# A nanobody against dihydroneopterin aldolase

The surface our nanobody covers on dihydroneopterin aldolase is a meeting place of loops, strands and the start of a helix, with hydrophobic and charged side chains close together.

Here is the target: MKIIKFQKKKSYNYKRKVFVRNLVLKISVGIHAFEKKKKQRVRFNIDIVLDPDVFPENNNLNSIVNYEAVIKNIRNITKKKHFPLLETLAEEIFLKLFREIKIKKIKLSIEKLDIIKNTSSVGIEIEKSKSNEYSKR

Here is the starting nanobody, our first lead: EVQLVESGGGLVQPGRSLTLSCAASGSISSINAMGWYRQAPGKQRELVAAIDSGNDYYADSVKGRFTISRDNAKNSIYLQMNSLRPEDTALYYCARINPDIGALDYWGQGTQVTVSS

Numbering runs sequentially along each chain, without an antibody scheme, and every substitution is in the binder. All structures and binding changes are computed by a prediction model rather than measured.

## 1. Y57F and I97T

The Y57F, I97T variant is predicted to bind less avidly than the current lead. In the lead, Y57 in CDR2 rests on target P84, and I97 in CDR3 on target L85. The variant cannot be placed reliably, so the cause stays open.

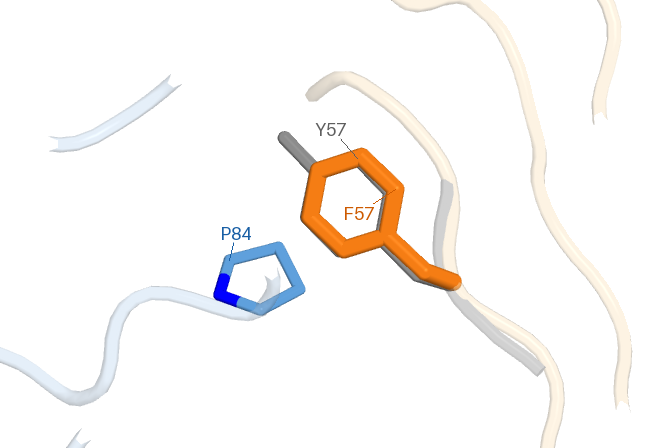
Y57F is overlaid on the earlier pose beside target P84, with the old side chain gray, the new orange and the target blue. These views use one predicted model apiece and draw its polar contacts as dashes; some don't hold up in repeat predictions, and the text doesn't count them.

## 2. Y57M and G102L

We try Y57M with G102L, and predicted binding drops sharply. No dependable pose emerges. Binder G102 normally hydrogen-bonds backbone to backbone with target L86 and E87, an approach that may leave no room for leucine, though the ring against target P84 also goes.

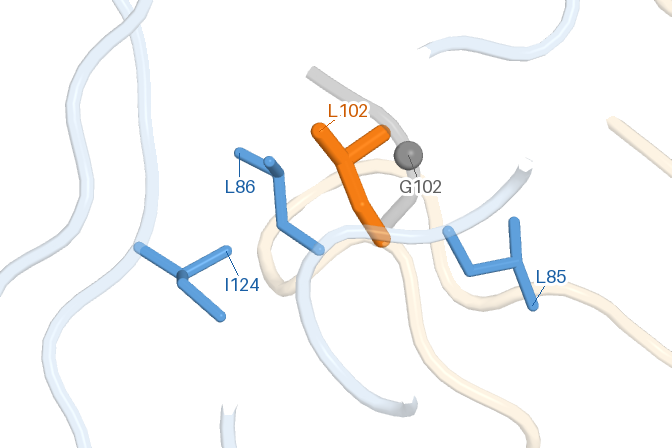
G102L is shown with target L85, L86 and I124.

## 3. I101E

I101E leaves the nanobody a much weaker binder in the model, with no settled pose. The isoleucine lies against target V122 and G123, where a charged carboxylate would probably be costly to bury.

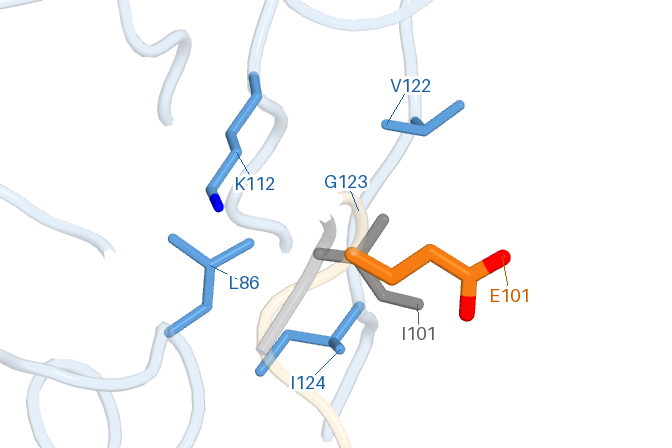
I101E appears among target L86, K112, V122, G123 and I124.

## 4. G102Q and L104K

The G102Q, L104K variant is expected to bind far less avidly than the current lead. The original CDR3 residues hydrogen-bond through their backbones, G102 to target L86 and E87, and L104 to E87. The new geometry is uncertain, and we cannot apportion the loss.

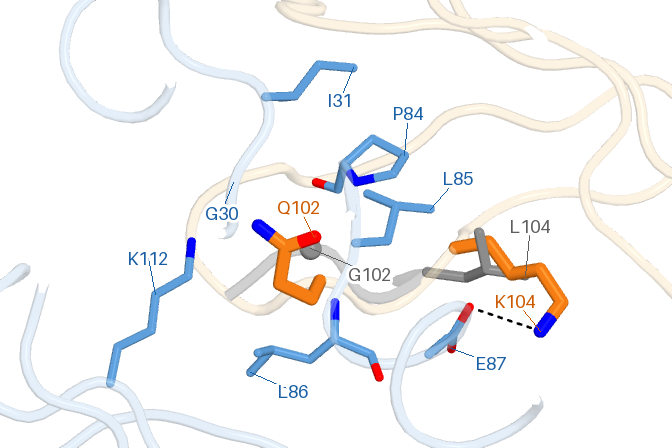
G102Q and L104K are drawn near target L85, L86, E87 and K112.

## 5. I97W

With I97W, modelled binding falls steeply, and no trustworthy pose remains. Isoleucine meets target L85; tryptophan is also hydrophobic, so its size or shape is the likelier problem.

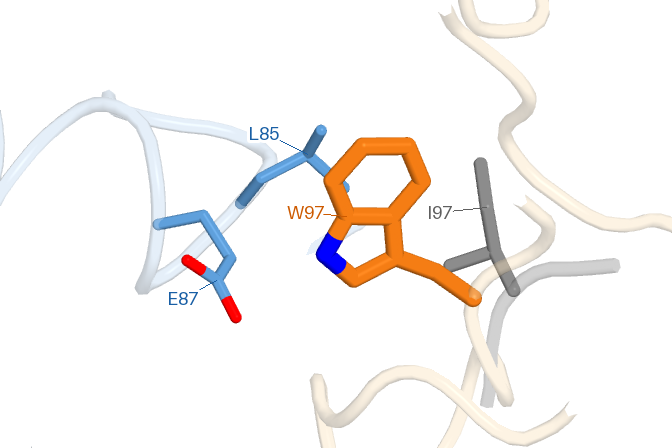
I97W is shown beside target L85 and E87.

## 6. A50L

A50L leaves a binder predicted to be about equally good. In CDR2, alanine only grazes target I31, whereas leucine reaches target P84 and L85. The added contact brings no clear benefit, and alanine stays.

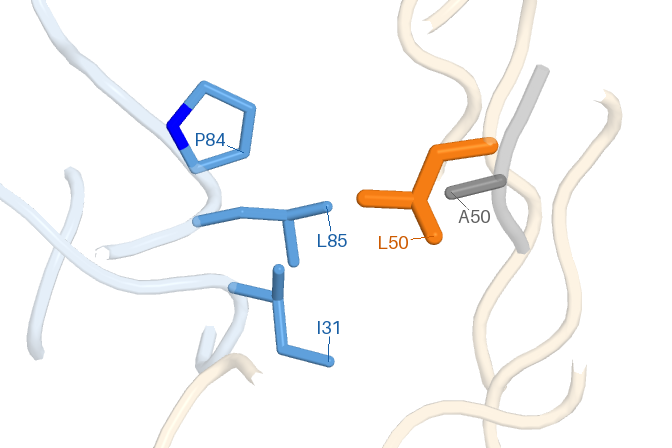
A50L appears with target I31, P84 and L85.

## 7. Y57R and A103V

The Y57R, A103V variant is predicted to bind much less tightly than the current lead. Y57 sits on target P84, and A103 in CDR3 against target E87. Charge at the first site or bulk at the second could interfere, but we have no reliable pose to check.

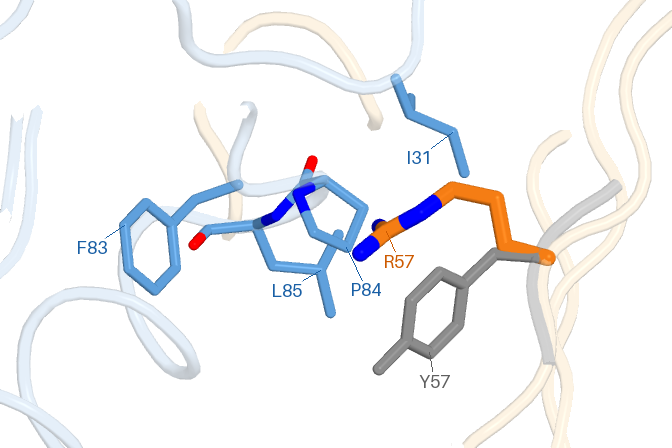
Y57R is overlaid on the earlier pose near target I31, F83, P84 and L85.

## 8. L104A

We try L104A, and predicted binding rises sharply. Position 104 keeps its backbone hydrogen bond to target E87. In the binder's framework, Y37 now touches and hydrogen-bonds to that same glutamate, and L47 reaches target T88. Trimming the leucine plausibly lets the framework settle closer. This becomes the current lead.

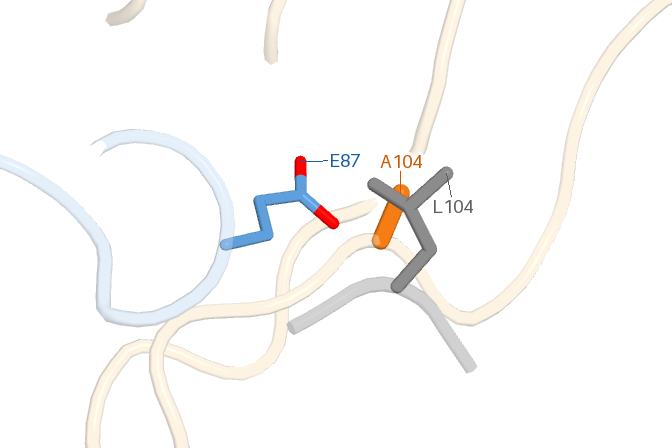
L104A is shown next to target E87.

## 9. D52G and Y57W

D52G with Y57W makes a stronger binder, by prediction. In CDR2, glycine gives up most of aspartate's contact with target I31, tryptophan takes over on target P84, and binder N55 picks up contact with target A33. A broader ring may suit the proline, or losing a charge may suit the isoleucine. Both substitutions carry forward.

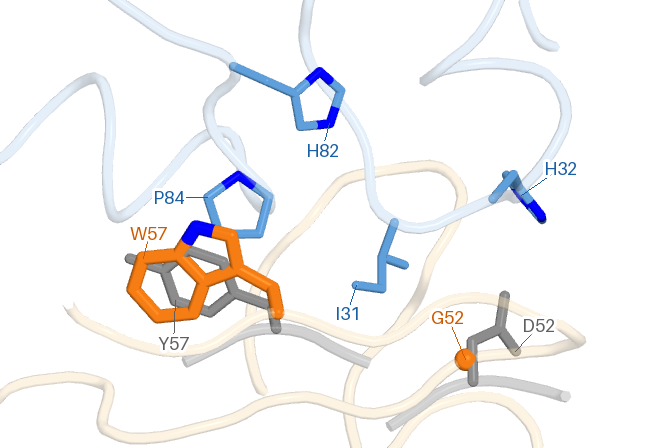
Y57W and D52G appear with target I31, H32, H82 and P84.

## 10. A50K and D100S

The A50K, D100S variant is expected to bind far more weakly than the current lead, and its pose is unresolved. D100 in CDR3 normally hydrogen-bonds to target H32 and, through a backbone contact, K112, while touching I115 and I116. Serine may fall short there, or lysine may sit poorly near the target's hydrophobic I31.

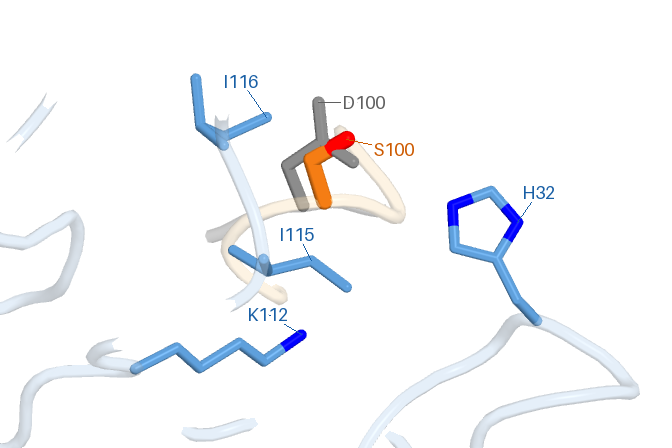
D100S is drawn among target H32, K112, I115 and I116.

## 11. I97W and G102K

With I97W and G102K, computed binding plunges, leaving no credible pose. I97W alone is already damaging beside target L85, so we cannot tell what lysine adds at the point where G102 bonds to target L86 and E87.

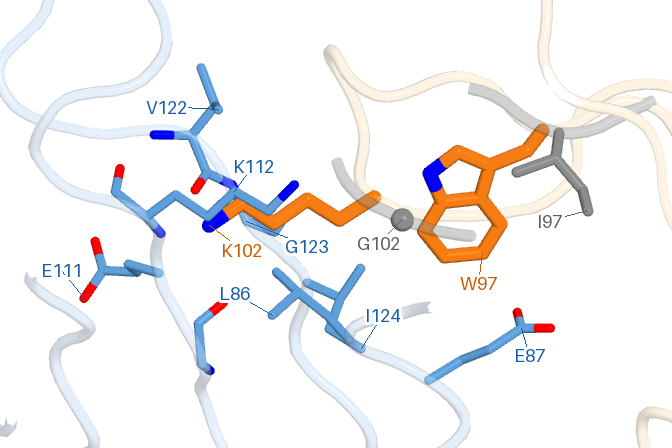
I97W and G102K are overlaid on the earlier pose near target L86, E87, K112 and I124.

## 12. S53Y and G102A

S53Y with G102A gives a much weaker predicted binder. In CDR2, serine only brushes target A33, while tyrosine covers target I31, H32 and A33 and hydrogen-bonds to H32. The binder's own A33 also meets target I31.

However, binder N55 loses its hold on target I31 and A33. A102 presses on target L85 and L86, keeping the backbone bond to L86 but losing that to E87. The new contacts apparently fail to repay these losses.

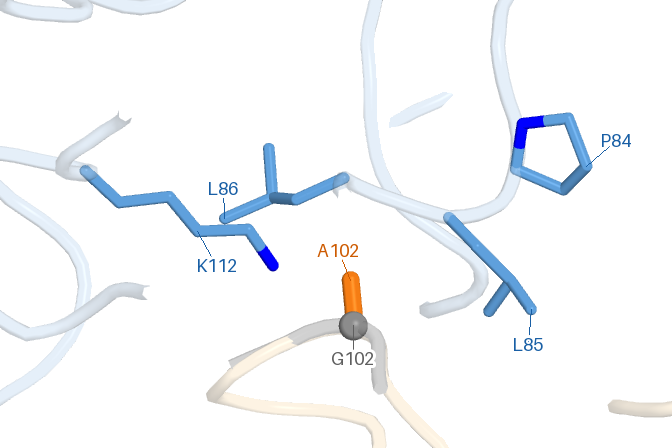
G102A is shown with target P84, L85, L86 and K112.

## 13. G52A and I101V

The G52A, I101V variant is predicted to bind more avidly than the current lead. Alanine restores packing against target I31 without a charge, and valine keeps isoleucine's contact with target G123. The added methyl at 52 is a plausible cause, though neither change is tested alone. Both join the lead.

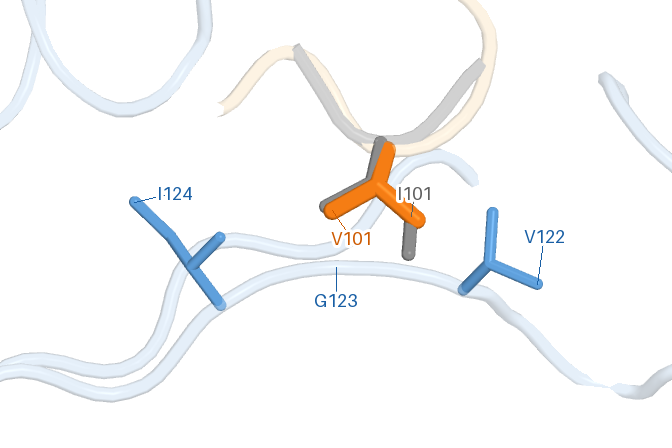
I101V appears beside target V122, G123 and I124.

## 14. N55S

We try N55S, and modelled binding holds about steady. Like asparagine, serine hydrogen-bonds to target K36 and the backbone of I31 and touches A33, giving up only the packing against K36. A small polar residue seems sufficient, and the lead keeps N55.

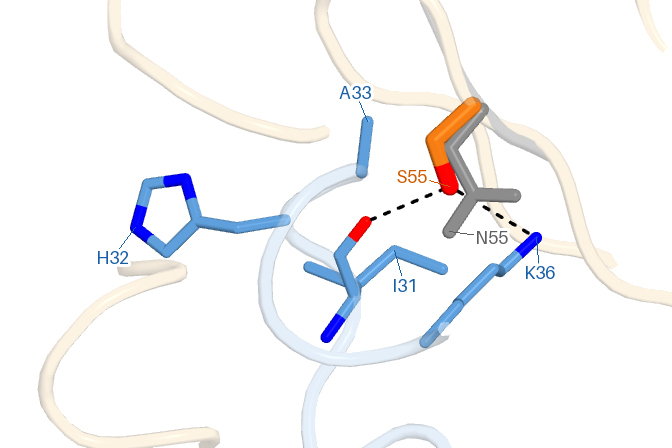
N55S is drawn with target I31, H32, A33 and K36.

## 15. G102S and A104D

G102S with A104D leaves a far weaker binder in the model, with no clear placement. Serine might disturb the backbone pairing with target L86 and E87, while aspartate would bring a like charge near E87, the hydrogen-bond partner of A104.

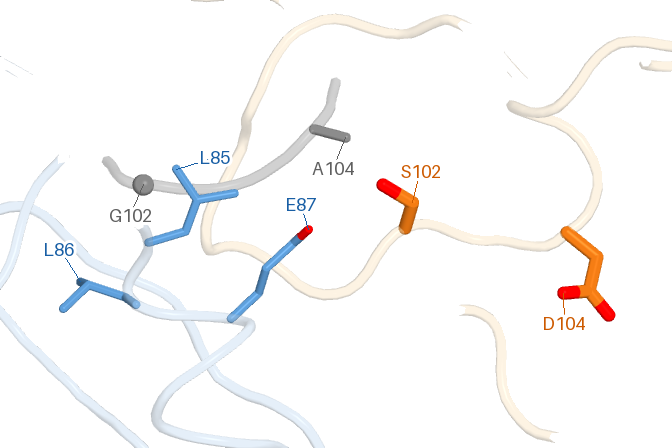
G102S and A104D are overlaid on the earlier pose by target L85, L86 and E87.

## 16. I97V and G102A

The I97V, G102A variant is expected to bind much less avidly than the current lead. Valine still meets target L85. A102 leans on target L85 and L86, but glycine's backbone bonds vanish, which suggests that even a methyl crowds this spot. Binder A50, N55 and D100 also lose packing with target I31, A33 and I115, respectively.

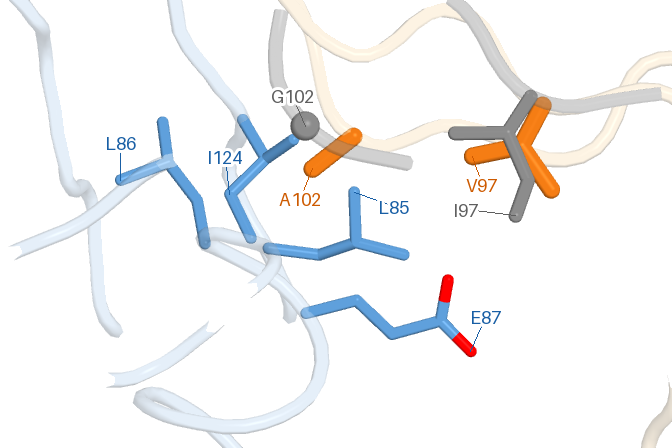
G102A and I97V appear with target L85, L86, E87 and I124.

## 17. W57Y and V101L

With W57Y and V101L, predicted binding drops. Tyrosine stays on target P84, and leucine reaches target V122 as well as G123, but binder A50 parts from target I31. These modest shifts do not clearly explain the decline.

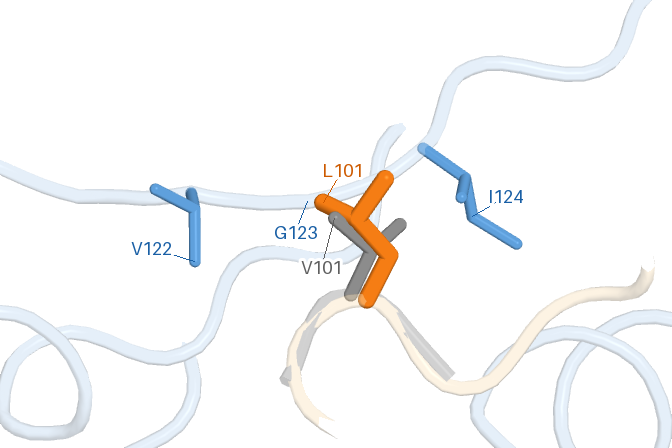
V101L is shown against target V122, G123 and I124.

## 18. P99Y and G102Q

P99Y with G102Q makes a much weaker binder, as computed. In CDR3, tyrosine keeps proline's contact with target H32 but loses its backbone bond to K112. Glutamine trades glycine's backbone pairing for contact with target L86 and K112, including a hydrogen bond to the lysine. Binder D100 loses its bonds to target H32 and K112 and its contact with I115, suggesting a displaced loop.

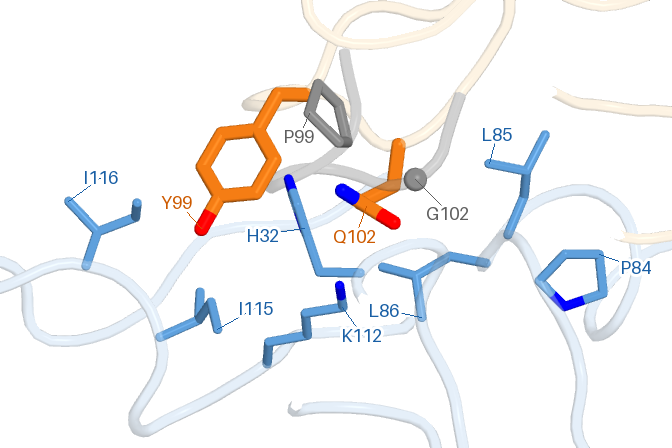
G102Q and P99Y are drawn near target H32, L86, K112 and I115.

## What this target wants

The best design is variant 13, which carries D52A, Y57W, I101V and L104A and is predicted to bind far more strongly than the start.

Its sequence is: EVQLVESGGGLVQPGRSLTLSCAASGSISSINAMGWYRQAPGKQRELVAAIASGNDWYADSVKGRFTISRDNAKNSIYLQMNSLRPEDTALYYCARINPDVGAADYWGQGTQVTVSS

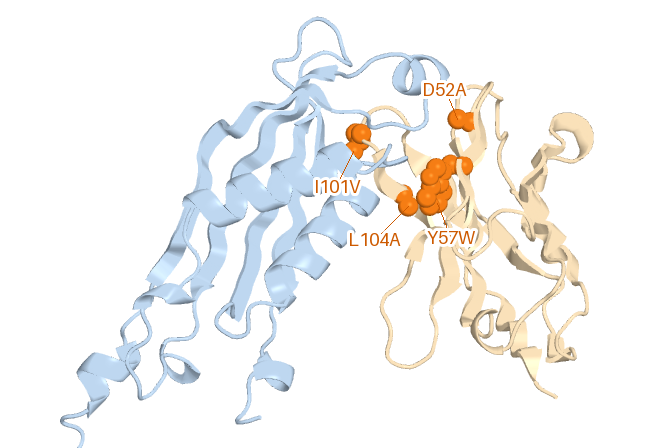
The final complex shows the target in pale blue, the binder in pale orange and the side chains changed from the start as orange spheres.

The predictions favor a compact CDR3 whose backbone meets target L86 and E87. Alanine at binder position 104 is the clearest single gain, accompanied by framework Y37 and L47 engaging target E87 and T88. Glycine is favored at 102: every variant replacing it fares far worse, although each carries another substitution too. Nearby, the favored binder has I97 on target L85, V101 on target G123, and P99 and D100 against target H32 and K112.

In CDR2, the predictions favor a broad aromatic at 57 over target P84 and a small uncharged residue at 52 beside target I31, both on evidence from paired changes. Position 55 accepts asparagine or serine, and 50 tolerates leucine. They argue against a bulky ring at 97, a negative charge at 101, and extra side-chain contact bought at the expense of backbone hydrogen bonds.